Engineer: How does a nanobody grip a site that mixes greasy helical surfaces with charged side chains and exposed loop backbone? The target is BHb, from Cytophagales.

Target sequence: MNSGSSIYEVLGEEKIKVLVHHFYLYVAETPELRRLYPEKDLAPAEERLFLFLVHVFGGPSTYLEKRGHPMLRRRHFQWPIDEKMRNVWLNCMFKAMDQVEIETDIREALMNYFIKVANHMINR

Starting nanobody: QWQLVESGGGLVQAGGSLRLSCTASGFTVEDYYTGWYRQTAGNEREWVAFIDKWDIPNYADSVKGRFTISRDNAKNTVYLQMNSLKPEDTAVYYCATADTDVMFGEMGELYWGQGTPVTVSS

Backbone model:
Amino acid sequence: MNSGSSIYEVLGEEKIKVLVHHFYLYVAETPELRRLYPEKDLAPAEERLFLFLVHVFGGPSTYLEKRGHPMLRRRHFQWPIDEKMRNVWLNCMFKAMDQVEIETDIREALMNYFIKVANHMINR
Amino acid sequence: QWQLVESGGGLVQAGGSLRLSCTASGFTVEDYYTGWYRQTAGNEREWVAFIDKWDIPNYADSVKGRFTISRDNAKNTVYLQMNSLKPEDTAVYYCATADTDVMFGEMGELYWGQGTPVTVSS
């Protein structure tokens, strides 16, 4: 991984964008997950997650630039995440990954990443 | 009671090198976003580099190719190796950590260390 290849460089920005788009299409069809998003329109949430993933996958720092210094506080709308909600979230993400042509080794890396971060969210 | 303690700063001539260390206590550094920021007088803190939960580094354009971030999970420590230093790298360097919320694409409030000053003379 220290050879200079990031997930962003290998996967490409366009595939991350398509992935996030399909993820939110599935969220919109999944009431128990959809209700966690207070917005009437999911487009702002889609852009936010897209920029977040670009940043954390090793891409441009546009997330930081658009948000300025990244100072966020937990808010009331963040519900506790249990194992059921983690599974619902992961299912939406994995279904979205099926809509994007991803090389097998990159797909495995993404699955492992999303499983790890989703498990981390349960302890929150 | 989280703590972050930076060390390794100092005075160095242009072209030289320094290695900064950030040792965490009260949490496991591997489980969180950890990054380095720097600040010059009168300016906001500027992001320099971070390392994600998968050991994937990312760098600001101004330091690419000169700085290397790494993590030693056994020592609960994140390092910033700074090579080919320039006078414009002079700043107070801060280690910062945050939880992330992938579900909402958000980073939590940054928790800061106390900073370690770096001065690069010409």

Analyst: The structures and binding effects here, however plausible, are computed rather than measured. Numbering runs sequentially along each chain, not by an antibody scheme.

Engineer: In the binder's CDR3, E106 forms a salt bridge with target R48. What would you expect from E106P?

Analyst: Expect weaker binding, probably. The mutant has no reliable pose. Proline removes the charge and constrains the backbone, and either could hurt. The starting design remains the current lead.

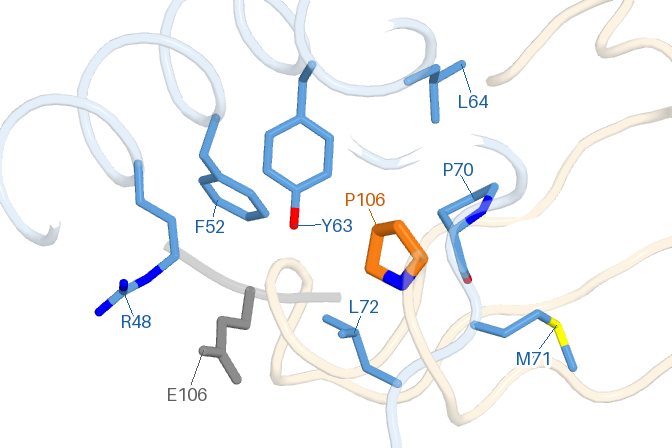
E106P overlaid on the earlier pose near target R48 and Y63, with the old side chain gray, the new one orange and target residues blue. Only one of the repeated predictions is pictured each time, with dashes for its possible hydrogen bonds; only those that persist from model to model count as bonds in the text.

Engineer: CDR3's L110 rests against target M71. Would the L110Q mutant outcompete the current lead?

Analyst: No, it is predicted to lose, and its placement is uncertain. A polar amide probably suits methionine less well than leucine does.

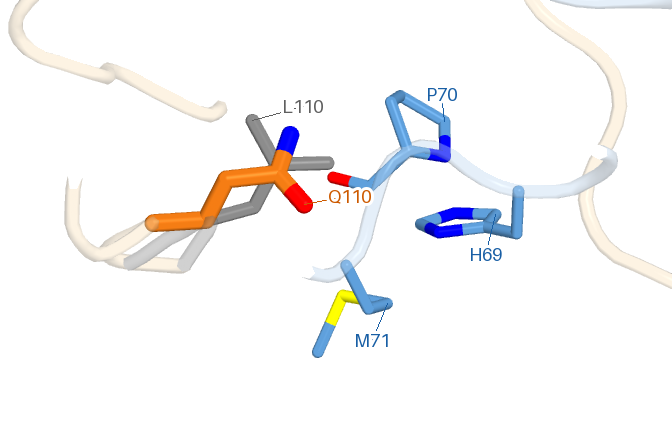
L110Q overlaid on the earlier pose, beside target H69, P70 and M71.

Engineer: CDR2's I56 only grazes target S6, I7 and F57. What consequence does I56L have?

Analyst: Predicted binding becomes much stronger, making this the current lead. L56 reaches target Y113 and the pose shifts. Binder Y33 now meets target H55, binder K53 hydrogen-bonds to target H120, and binder M103 switches its backbone hydrogen bond from target Y37 to W89. Leucine branches farther from the backbone than isoleucine, which may let it fit against the aromatic ring.

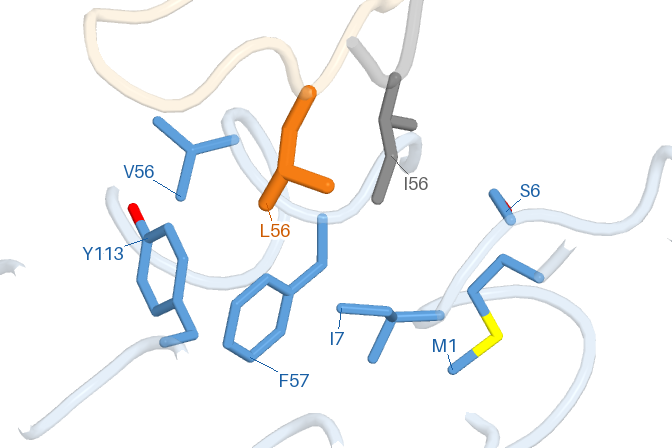
I56L among target S6, I7, F57 and Y113.

Engineer: Binder E106 now pairs with target R48 and R74 and hydrogen-bonds to H76. Its neighbour M107 lies against target F52, Y63 and L64. Is E106T with M107Y a downgrade?

Analyst: Yes, a large predicted downgrade, without a dependable pose. Threonine cannot form salt bridges, and tyrosine may be too bulky for methionine's place, but their effects cannot be separated.

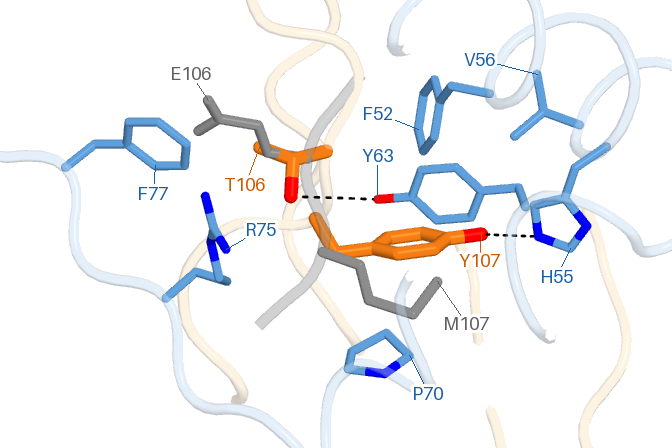
E106T and M107Y near target F52, Y63 and F77.

Engineer: CDR3's V102 touches target F52, Y113 and V117. What would you expect from V102D together with E106P, at the salt-bridging position?

Analyst: Expect far weaker binding. No convincing complex emerges. Aspartate would put a charge in a hydrophobic patch while proline removes the salt bridges, so both are suspects.

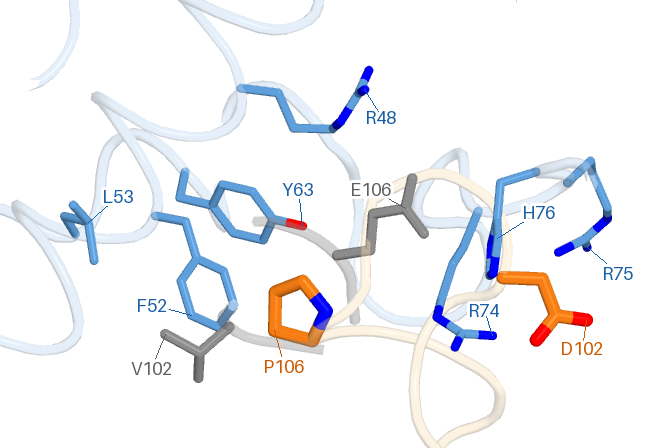
V102D and E106P overlaid on the earlier pose, near target R48, F52 and R74.

Engineer: In CDR2, W54 contacts target Y113, K116, V117 and H120, while P57 has no lasting partner. Would W54F with P57I outcompete the current lead?

Analyst: Yes, it is predicted to, and both replacements carry forward. F54 keeps the same partners, and I57 makes no consistent contact. Binder L56 gains target V56, binder N58 moves a hydrogen bond from target H55 to V56, and binder K53 loses its bond to target H120. A smaller ring or a freer backbone may let the loop settle, though the contacts do not decide it.

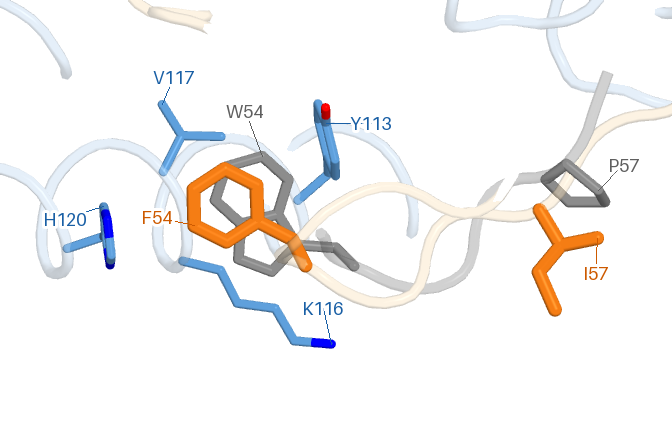
W54F and P57I with target Y113, K116, V117 and H120.

Engineer: CDR2's D52 hydrogen-bonds to target Y113, and CDR3's D99 has no regular contact. What do D52I and D99P together do to binding?

Analyst: Modelled binding becomes weaker. I52 touches target V56, P99 stays unengaged, and target Y113 loses both the hydrogen bond and its contact with binder F54. Disturbed packing there, or a stiffer CDR3, could be responsible.

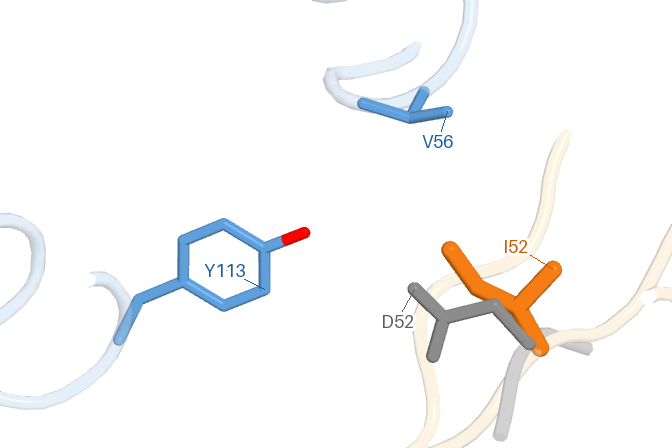
D52I beside target V56 and Y113.

Engineer: CDR1's Y33 hydrogen-bonds to target H55. CDR2's N58 bonds to the backbone of target V56 and touches G58. Should Y33H with N58V count as a downgrade?

Analyst: Yes, a severe one in the predictions. H33 merely brushes target H55 and V56, while V58 sits against target F57 and G58. Histidine may be too short, and valine's side chain cannot hydrogen-bond. The added packing apparently does not compensate.

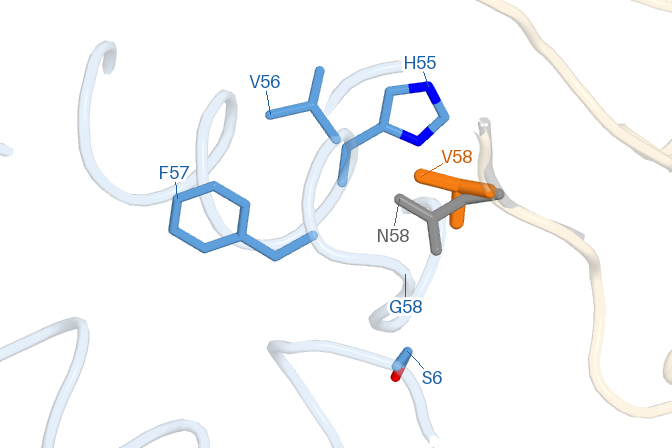
N58V near target H55, V56, F57 and G58.

Engineer: In CDR3, D101 touches target M121, and D99 still lacks a partner. What would you expect from D99R with D101N?

Analyst: Expect stronger binding, probably, so this becomes the current lead. Both new side chains contact target F77, and N101 also hydrogen-bonds to its backbone while keeping target M121. Unlike charged aspartate, asparagine can donate to a backbone carbonyl, and arginine has the reach to lie against a ring, so either may help. Binder D52 loses its bond to target Y113, suggesting that bond is dispensable.

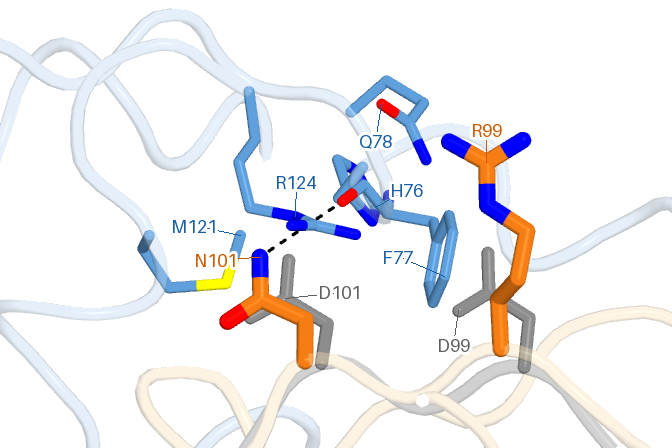
D99R and D101N near target F77 and M121.

Engineer: Binder Y33 still bonds to target H55. Binder E106 now pairs with target R48, touches H76 and F77, and bonds to F77's backbone. Would Y33R with E106P outcompete the current lead?

Analyst: No, it is predicted to lose badly, with no trustworthy pose. Both replacements plausibly disrupt polar contacts. E106P already hurts alone, so this says little about arginine.

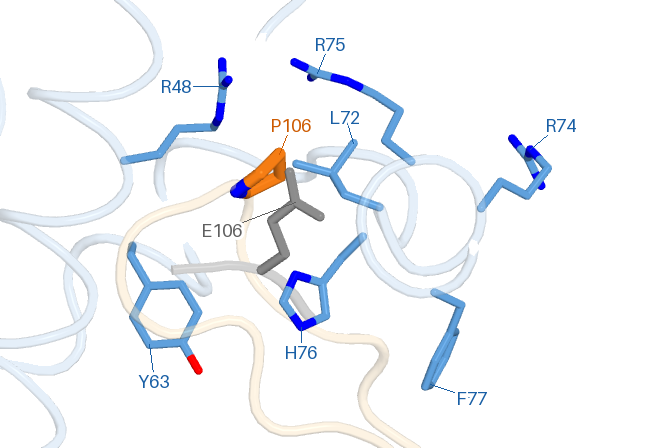
E106P among target R48, H76 and F77.

Engineer: Binder R99 and N101 both engage target F77. What consequence does R99L with N101V have?

Analyst: Computed binding becomes weaker. L99 has no stable contact, and V101 still touches target F77 and M121 but lacks the hydrogen bond. Binder F104 also loses target W79 and I81. Hydrophobicity alone seems insufficient here.

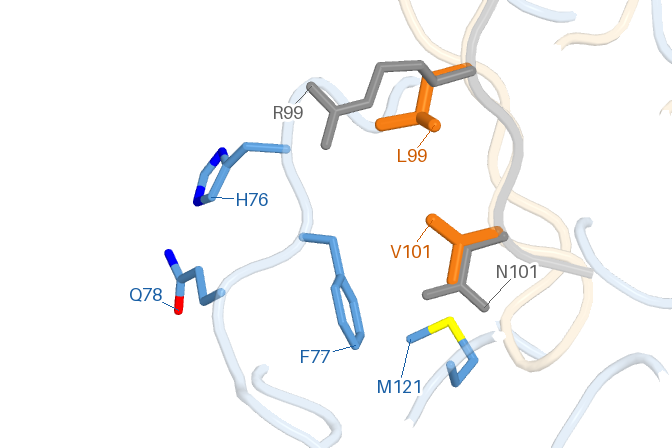
R99L and N101V near target F77 and M121.

Engineer: CDR3's M103 nestles among target I81, W89, A118 and M121, and R99 leans on target F77. Is R99E with M103F a downgrade?

Analyst: Yes, a predicted downgrade, even though E99 keeps target F77 and adds a salt bridge to R74. F103 trades target A118 for L33, and binder F104 again leaves target W79 and I81. The rigid ring may fit less well than methionine, but the charge reversal could also matter.

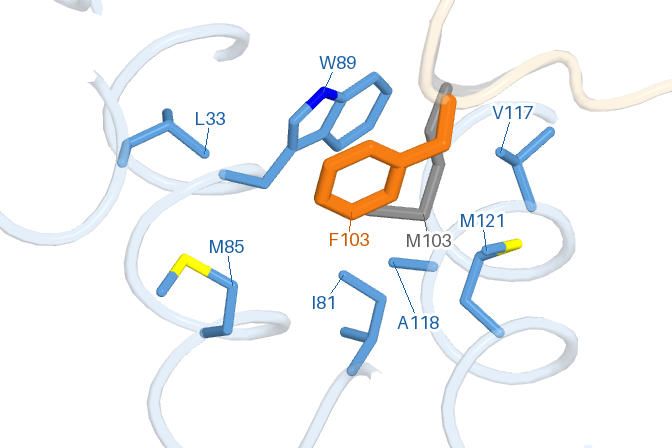
M103F among target L33, I81, W89 and M121.

Engineer: Binder N58 now bonds to the backbone of target H55 and G59, while binder E106 holds target R48 and F77. What would you expect from N58Y with E106Q?

Analyst: Expect much weaker binding. The mutant cannot be placed with confidence. Tyrosine may crowd the target backbone, and glutamine keeps glutamate's size without its charge. Either could account for the loss.

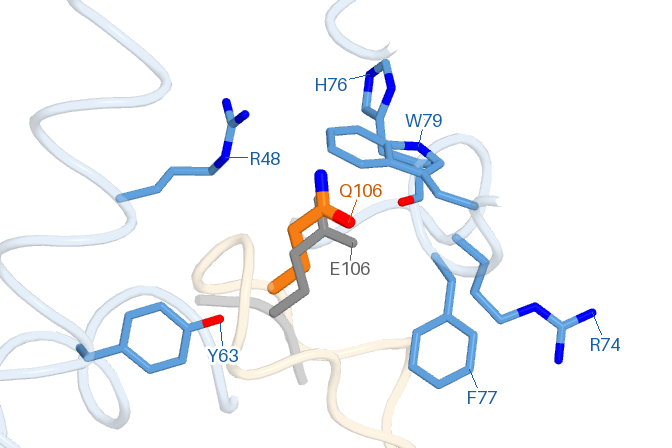
E106Q near target R48, H76 and F77.

Engineer: Would M103T alone, in the pocket lined by target I81, W89, A118 and M121, outcompete the current lead?

Analyst: No, it is expected to lose. T103 keeps the backbone bond to target W89 and touches W89, V117 and M121, but misses I81 and A118. Threonine is probably too short and polar for the pocket.

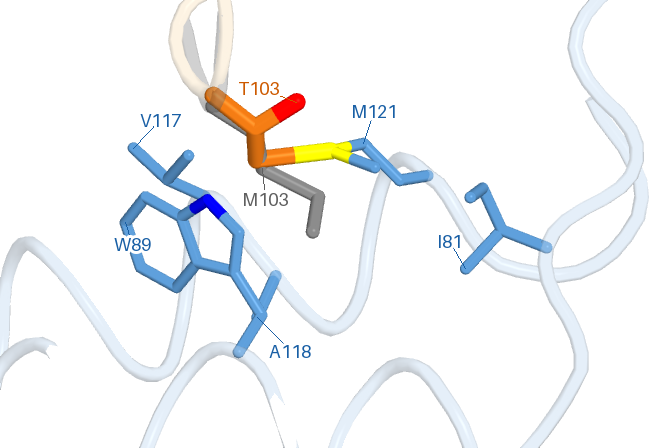
M103T among target I81, W89, A118 and M121.

Engineer: What does E106P alone do to the current lead, where the glutamate engages target R48, H76 and F77?

Analyst: Predicted binding becomes far weaker, with no settled pose. The loss belongs to this one replacement, though missing polar contacts and a constrained backbone both remain plausible causes.

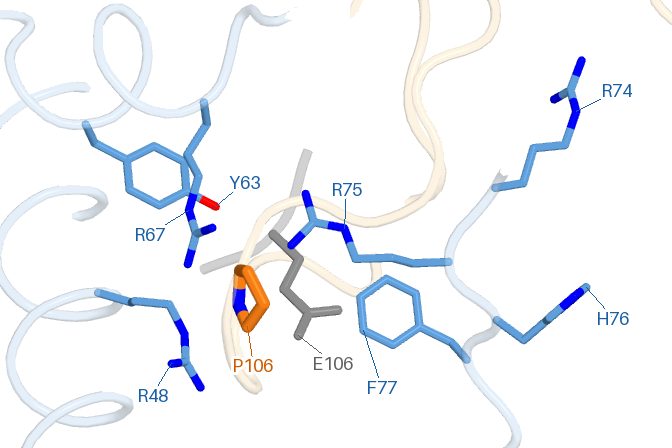
E106P near target R48, R74, H76 and F77.

Engineer: Which design comes out best overall?

Analyst: The one carrying W54F, I56L, P57I, D99R and D101N. It has a confidently modelled interface and is predicted to bind far better than the start.

Its sequence: QWQLVESGGGLVQAGGSLRLSCTASGFTVEDYYTGWYRQTAGNEREWVAFIDKFDLINYADSVKGRFTISRDNAKNTVYLQMNSLKPEDTAVYYCATARTNVMFGEMGELYWGQGTPVTVSS

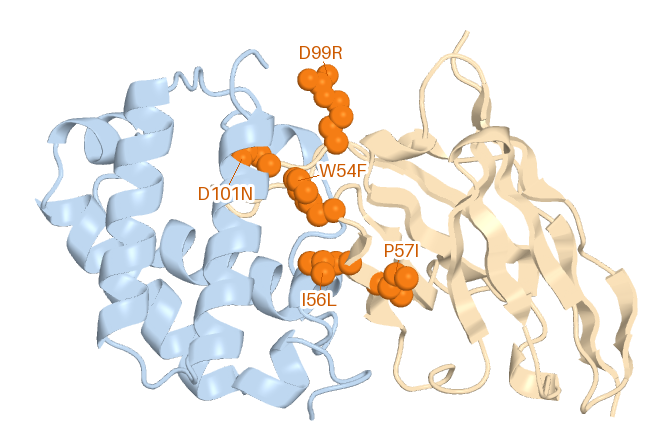
The whole final complex, with the target pale blue, the binder pale orange and side chains that differ from the start as orange spheres.

Engineer: So what does this target want from a binder?

Analyst: The predictions favor well-fitted hydrophobic side chains against its helices. The clearest cases are binder L56 against target Y113, and a long, flexible M103 beside target I81 and W89. Binder F54 and V102 cover target Y113 and V117, and binder M107 covers target Y63 and L64.

Around these, they favor specific polar partners, especially glutamate at binder position 106 for target R48. Paired replacements also support binder Y33 for target H55, asparagines at binder 58 and 101 for exposed target backbone, and binder R99 beside target F77.

On the binder, they argue against proline at 106, threonine at 103 and glutamine at 110. Less certainly, they discourage a charge at 102 and exchanging either of those asparagines for a nonpolar or bulky side chain.